Mutating a minibinder against a ricin B lectin domain protein

The target is a ricin B lectin domain-containing protein from the fungus Suillus subaureus, and the sequence used here may be just one domain of it. The site is made mostly of strands, with exposed aromatic and aliphatic side chains, and takes in both ends of the chain.

Target sequence: MSVHGIVQNVKWPELVLTPKDGGLVGEKYGGTATQRWIGKYKWDPKTQGYLGTVKNDGSGDYLAWNTDTKAVMSPKEHWWQVVFQGGHVGFQVPHTAQSPAAFRTLQLEADKSVILKNQEGTLIDAQLWDILEG

Starting binder, 77 residues: MSLEEELRNFLENNGYGSIIEKGFKLEYAEKEGDTRAFEIKVPKDEKSYYLISIPLTLVDGKFKLINEPQILIIKYQ

Predicted structure:
């Protein structure tokens, strides 16, 4: 599954996923290639789930996480667990079989910061994103 | 029979006929062993379409769902 466009937050649809200072924020779309993303999602028979990369169109860097479990930009591919819910998409850091049902999930905050938040079960609107093509 | 026709028959016969009622376009088909990863584009409205992932496996020459089809709404800007 290949998608290309801006990544709009479901809870704050005026804000799109935007790299800033090595991290991620929500900002108004300014028409720049650094606010456009290439998503490639693939069914993985081994994990019985979808894995995907999220590449920045402008920089060529990837949506990633660091050792402190923060959302960051990286030149290295990071394979997210991709969640499809209600026609929207969510992104979770892969976890081991020993982890509880809580997953570190890409989430937009009211202060416009993008964080990784532990989520149990169904994703909330702040963790869900729409792809706008074009 | 084409892959598109095989996929249509599977969807119609297994209770997913409504998701393709307005037609669909086969965007991708991948084969890995007995697994078939189908991706289809389905009209929604003037401002959006459905992108649907359909992971199947062959069991005794018949398709079976590995997982429920996953649906992503793609909007036009």
């Amino acid at each position: 599954m290949s998608v290309h466009g801006i990544v709009q937050n479901v809870k704050w649809p005026e804000l799109v996923l935007t790299p800033k200072d090595g991290g991620l924020v929500g900002e108004k779309y300014g028409g720049t290639a650094t606010q456009r993303w290439i998503g490639k999602y693939k069914w993985d028979p081994k994990t019985q789930g979808y894995l995907g990369t999220v590449k920045n169109d402008g920089s060529g860097d990837y949506l990633a996480w660091n050792t402190d479990t923060k959302a960051v930009m990286s030149p290295k591919e990071h394979w997210w667990q991709v969640v499809f819910q209600g026609g929207h998409v969510g992104f979770q850091v892969p976890h081991t079989a020993q982890s509880p049902a809580a997953f570190r999930t890409l989430q937009l905050e009211a202060d416009k910061s993008v964080i990784l938040k532990n989520q149990e079960g169904t994703l909330i609107d702040a963790q869900l994103w729409d792809i706008l093509e074009g | 029979m084409s892959l598109e026709e095989e996929l249509r028959n599977f969807l119609e016969n297994n209770g997913y006929g409504s998701i393709i009622e307005k037609g669909f376009k086969l965007e991708y088909a991948e084969k890995e062993g007995d697994t078939r990863a189908f991706e289809i584009k389905v009209p929604k409205d003037e401002k959006s379409y459905y992108l649907i992932s359909i992971p199947l496996t062959l069991v005794d020459g018949k398709f079976k769902l590995i997982n429920e089809p996953q649906i992503l709404i793609i909007k036009y800007q």

At the start, binder strand 5 forms backbone hydrogen bonds with target G87, I131 and E133, while strand 3 and a loop cover target M1, W43 and Y50. All structures and binding effects here are computed, not measured, and may be mistaken. Mutations are always in the binder, and each variant is compared with the parent sequence, the best design up to that point.

Q70E + Y76Q changes two residues of strand 5. Q70 rests against target Y50 and F84, while Y76 only grazes target E133. In this variant, the predicted bond with the target is weaker than in the parent sequence. E70 keeps F84 but loses Y50, and Q76 brushes target L132 and E133. A charge beside aromatic rings may be unfavorable, though either mutation could be responsible.

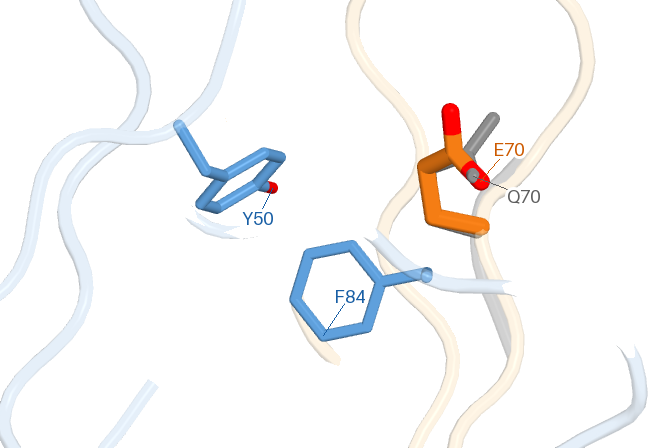
Q70E near target Y50 and F84, with the old side chain in gray, the new one in orange and target residues in blue. Each close-up shows one of several predicted models, with close polar atoms joined by dashes; only those that persist from model to model count as bonds in the text.

L51M + I71W alters L51, which sits in strand 3 against target M1, and I71, in strand 5 at the fringe of target F84 and G87. Relative to the parent sequence, it is predicted to bind about the same. M51 still meets M1, and W71 lies over target G86 and G87, but binder P55 and K75 lose their packing with target W43 and D130, respectively. Gains and losses may cancel, and neither mutation is kept.

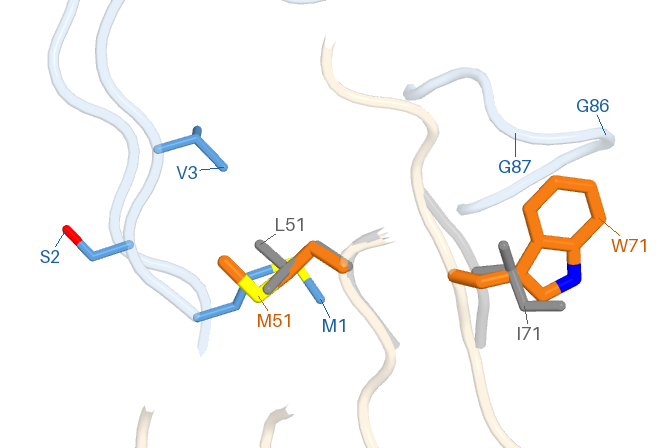
L51M and I71W with target M1, V3, G86 and G87.

S18D changes a loop serine that has no persistent contact with the target. The variant's predicted binding parallels that of the parent sequence. D18 makes no lasting contact either, so the charge is probably too remote to matter. The serine stays.

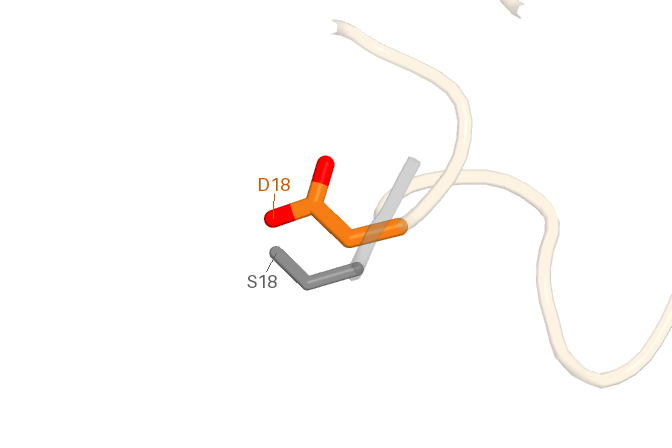
S18D, with no target residue near enough to be drawn.

E21D + N67L changes two loop residues: E21 has no stable target contact, and N67 leans on target W43. In this variant, the modelled bond with the target is stronger than in the parent sequence. D21 stays out of the interface, while L67 reaches both W43 and target Y50. A nonpolar leucine plausibly suits these rings better than an amide, although this pair alone cannot assign the credit. Both mutations enter the parent sequence.

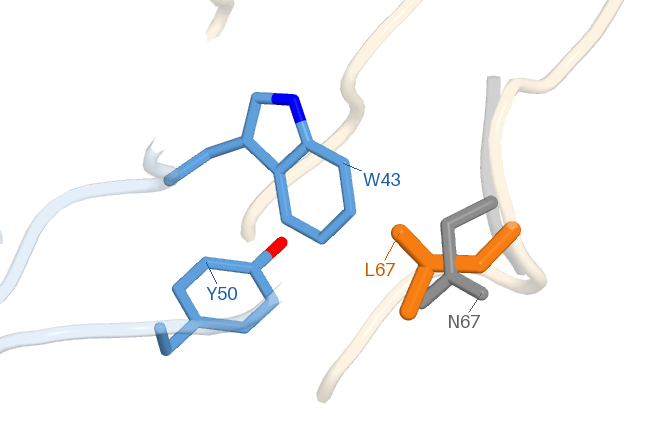
N67L beside target W43 and Y50.

Y49N replaces a strand 3 tyrosine that lies against target E133 and hydrogen bonds to it. Relative to the parent sequence, Y49N is predicted to bind worse. N49 holds no steady contact, and binder Y76 now meets E133 without making up the loss. Asparagine can form hydrogen bonds, but it is probably too short to do so from here.

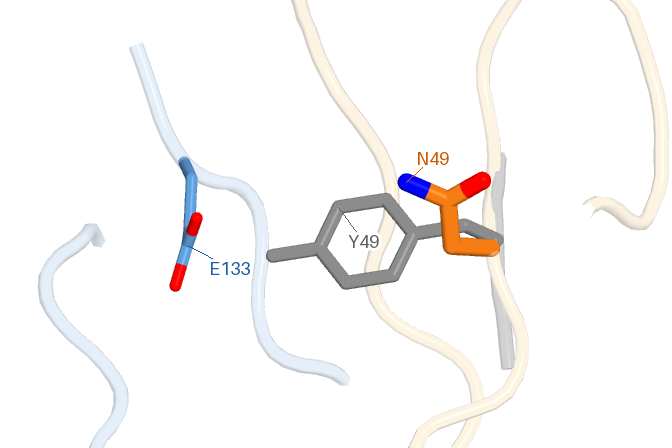
Y49N and target E133.

L67N returns the leucine touching target W43 and Y50 to asparagine, leaving D21 in place. The variant's predicted binding underperforms that of the parent sequence. N67 retains W43 but loses Y50. This isolates position 67 and suggests that the leucine, through its nonpolar contact with the rings, accounts for the earlier gain.

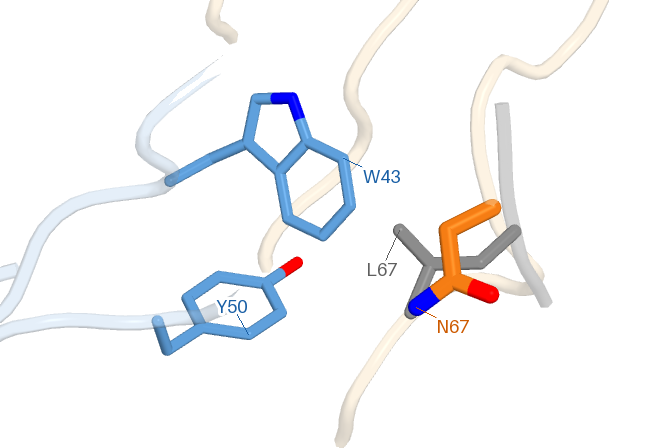
L67N next to target W43 and Y50.

P55E + K75M changes P55, in strand 3 against target W43, and K75, in strand 5. K75 forms a salt bridge with target D130, touches L132 and shares backbone hydrogen bonds with I131 and E133. In this variant, the computed bond with the target is weaker than in the parent sequence. E55 keeps W43 and adds a hydrogen bond to target Y50. M75 preserves the backbone bonds and the L132 contact but cannot form the salt bridge, and binder I74 loses target V3. The missing charge pair is a plausible cause, though replacing the proline may also matter.

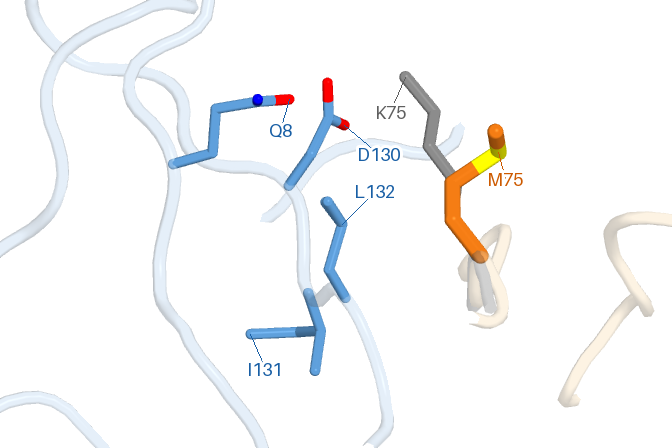
K75M with target Q8, D130, I131 and L132.

E39Q removes the charge from a strand 2 glutamate that touches target M1 and hydrogen bonds to its backbone. Relative to the parent sequence, E39Q is predicted to bind better. Q39 switches to target Y41, lying against it and hydrogen bonding to its backbone. Binder L51 also gains Y41, and binder E27 and Y28 now meet M1. Binder S53 trades its hydrogen bond to target Y50 for one to Y41, while binder Q70 loses Y50 and L72 loses M1. Unlike a charged glutamate, glutamine can donate a hydrogen bond to a backbone carbonyl, which may favor this new arrangement. E39Q joins the parent sequence.

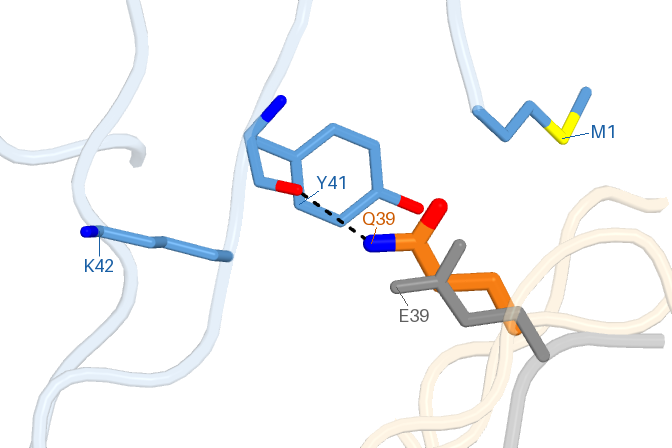
E39Q among target M1, Y41 and K42.

S53D + I66K puts charges at S53, the strand 3 residue that hydrogen bonds to target Y41 and touches Y50, and at I66, a loop residue against target W43. The variant's predicted binding underperforms that of the parent sequence by a wide margin. D53 hydrogen bonds to Y50 instead, and K66 has no lasting contact. Binder Q39 loses its bond to Y41, binder E27 and Y28 leave target M1, and earlier contacts with Y50 and M1 return. The arrangement gained with E39Q seems largely undone, and either mutation could contribute.

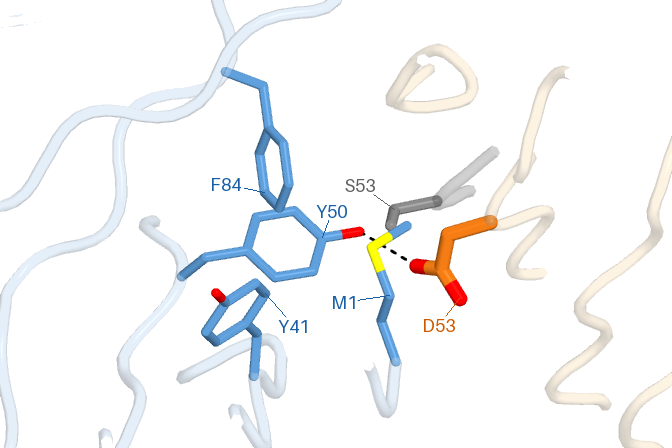
S53D with target M1, Y41, Y50 and F84.

L51F swaps the leucine touching target M1 and Y41 for an aromatic residue. In the L51F variant, the predicted bond with the target is weaker than in the parent sequence. F51 touches the same residues, and binder Q70 regains target Y50, so the contacts do not explain the decline. The rigid ring may simply fit less well.

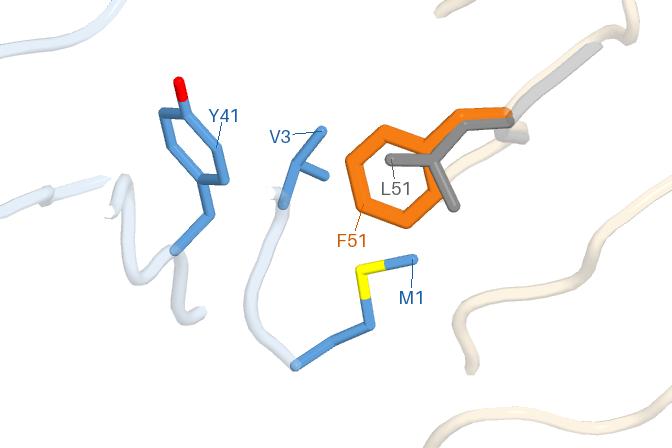
L51F beside target M1, V3 and Y41.

Y28K + S53I changes Y28, in strand 1 against target M1, and the serine bonded to target Y41. Relative to the parent sequence, it is predicted to bind much worse. K28 only skims M1. I53 touches target M1, Y50 and F84 but has no hydroxyl for Y41. Binder Q39 also loses Y41 and E27 loses M1, while binder E30 meets target K42. The added nonpolar contact apparently cannot replace the interactions around Y41 and M1, though the two mutations are not separated here.

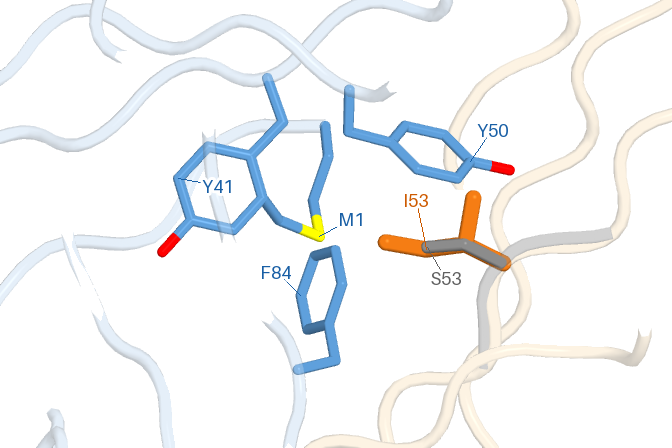
S53I among target M1, Y41, Y50 and F84.

L51M + I54S alters two strand 3 residues: L51, against target M1 and Y41, and I54, which has only marginal contact with target Y50. The variant's modelled binding falls far short of the parent sequence's. M51 merely brushes target V3 and Y41, and S54 remains marginal. Binder Q39 loses its bond to Y41, E27 loses M1 and I74 loses V3. L51M appeared in a neutral pair earlier, so a small polar residue at 54 may be unsettling the binder's own fold. However, the parent sequence has since changed, and methionine may suit it less well.

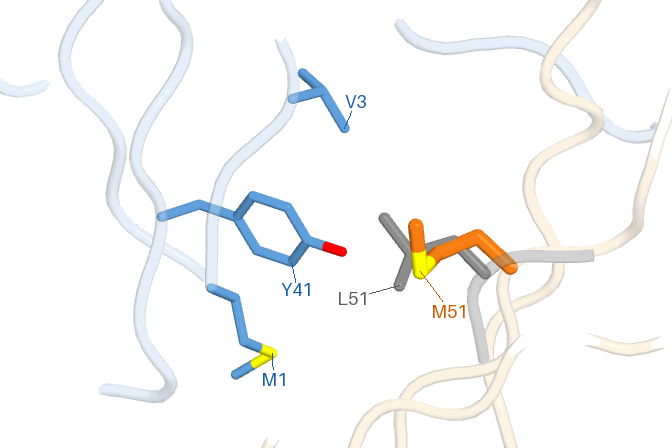
L51M with target M1, V3 and Y41.

S53D now comes alone, replacing the serine that bonds to target Y41 and touches Y50. In the S53D variant, the predicted bond with the target is far weaker than in the parent sequence. As before, D53 bonds to Y50, binder Q39 loses its bond to Y41, and binder E27 and Y28 leave target M1. Aspartate is therefore enough for a large predicted loss without I66K. Both replacements at 53 give up the Y41 hydrogen bond, which suggests that the small hydroxyl side chain helps hold this region in place.

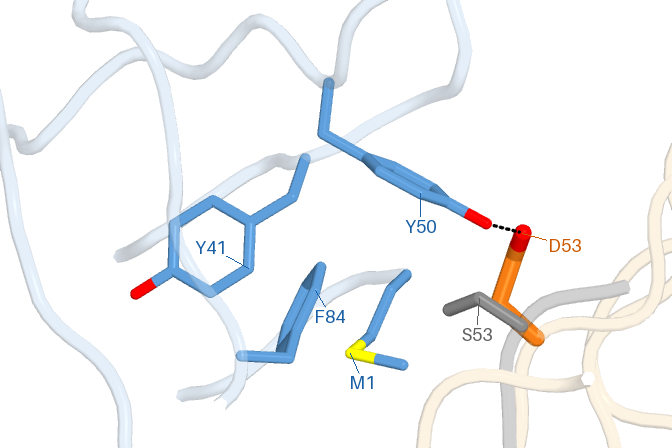
S53D near target M1, Y41, Y50 and F84.

L72Y changes the strand 5 leucine that nestles against target F84, H88 and V89. Relative to the parent sequence, L72Y is expected to bind much worse. Y72 keeps those partners, adds target G87 and I131, and hydrogen bonds to the I131 backbone, while binder I74 loses I131. The larger ring may crowd its neighbor out of position, so a wider set of contacts need not mean a better fit.

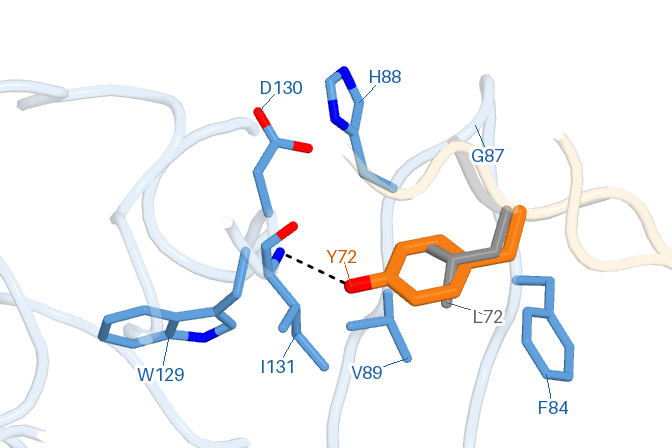
L72Y with target F84, G87, H88, V89 and I131.

L51W + K75P replaces the leucine against target M1 and Y41 and the lysine that pairs with target D130 and bonds to the I131 and E133 backbone. The variant's predicted binding greatly underperforms that of the parent sequence. W51 touches M1 and target V3 but not Y41, and binder Q39 and S53 each lose an interaction with Y41. P75 keeps target L132 and the E133 bond, but loses the salt bridge and the I131 bond, as expected of a residue with neither a charge nor a backbone NH. Both mutations probably contribute.

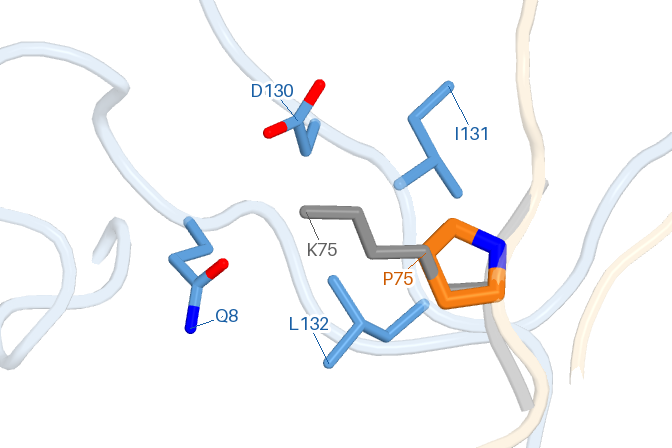
K75P beside target Q8, D130, I131 and L132.

Y49Q + I74M changes the tyrosine bonded to target E133 and the strand 5 isoleucine that touches target V3, I131 and E133. In this variant, the computed bond with the target is much weaker than in the parent sequence. M74 keeps the same partners, but Q49 has no stable contact. Binder K41 forms a salt bridge with E133 and binder Y76 moves against it, apparently without compensating. The loss at 49 echoes Y49N, though the more flexible methionine may add to it.

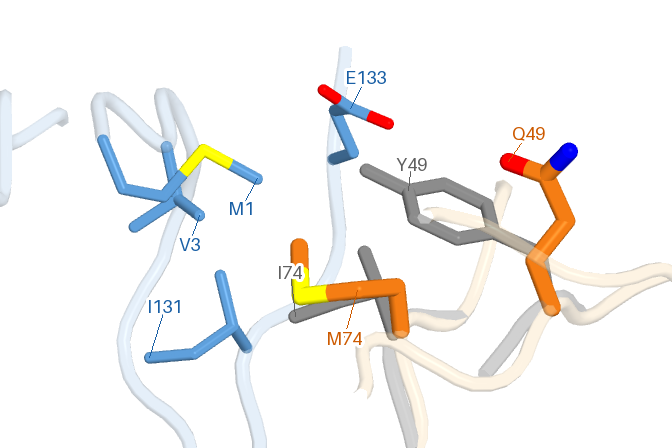
I74M and Y49Q with target M1, V3, I131 and E133.

Q70A + I74V shortens Q70, which now touches target F84, and I74, which meets target V3, I131 and E133. Relative to the parent sequence, it is predicted to bind far worse. A70 touches F84 and target Y50, while V74 no longer reaches V3. Binder E27 and Y28 lose target M1, binder Q39 stops resting on target Y41, and binder S53 again bonds to Y50. The smaller side chains may let the binder settle differently, but their effects cannot be told apart.

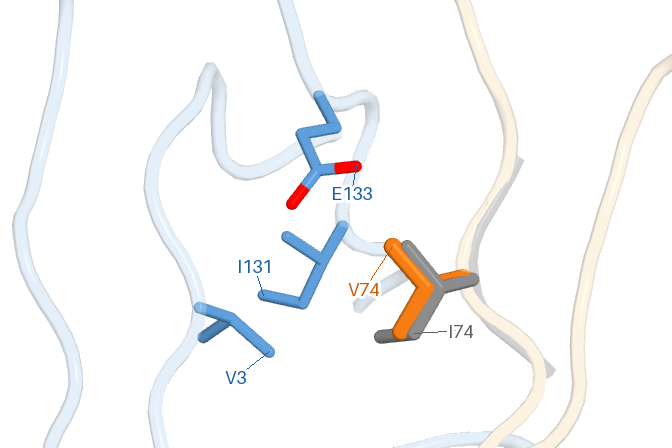
I74V near target V3, I131 and E133.

I54V trims the isoleucine at the edge of target Y50. The variant's predicted binding is on a par with the parent sequence's. V54 makes the same faint contact. Valine remains nonpolar and beta-branched, which may preserve strand 3 in a way serine does not. The mutation is not carried forward.

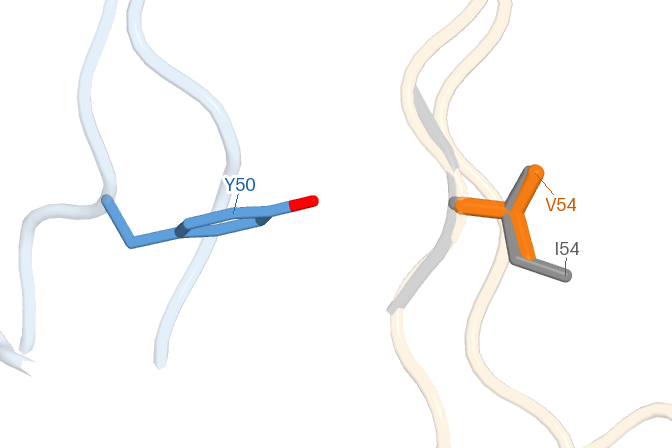
I54V and target Y50.

The best design overall is E21D + E39Q + N67L. It is predicted to bind far better than the starting binder, and its interface is modelled with confidence.

Final binder: MSLEEELRNFLENNGYGSIIDKGFKLEYAEKEGDTRAFQIKVPKDEKSYYLISIPLTLVDGKFKLILEPQILIIKYQ

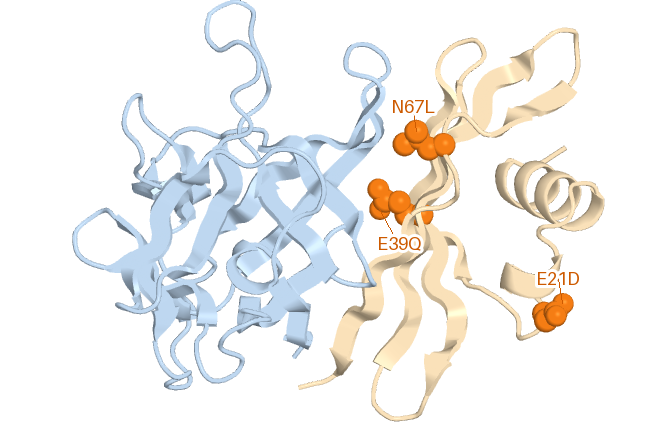
The final complex, with the target in pale blue, the binder in pale orange and side chains that differ from the start as orange spheres.

Against this target, the predictions favor a binder strand that makes backbone hydrogen bonds with target G87, I131 and E133, supported by medium-sized aliphatic side chains. These are binder L72 against target F84, H88 and V89, and binder I74 against target V3 and I131. Near the target's acidic residues, they favor tyrosine at binder 49 for E133 and, on evidence from paired mutations only, lysine at binder 75 for D130.

Around target Y41 and M1, the predictions favor a neutral amide at binder 39, serine at 53 and leucine at 51, with binder E27 and Y28 covering M1. Target W43 is best met by nonpolar residues, with leucine at binder 67 the best supported, alongside P55 and I66.

The predictions disfavor acidic residues at binder 39 and 53, aromatic rings at 51 and 72, and amides at 49 and 67. Proline at 75 and serine at 54 are also suspect, though each appears only with another mutation. Extra contacts are of little predicted value when they displace those already holding target Y41, M1 or I131.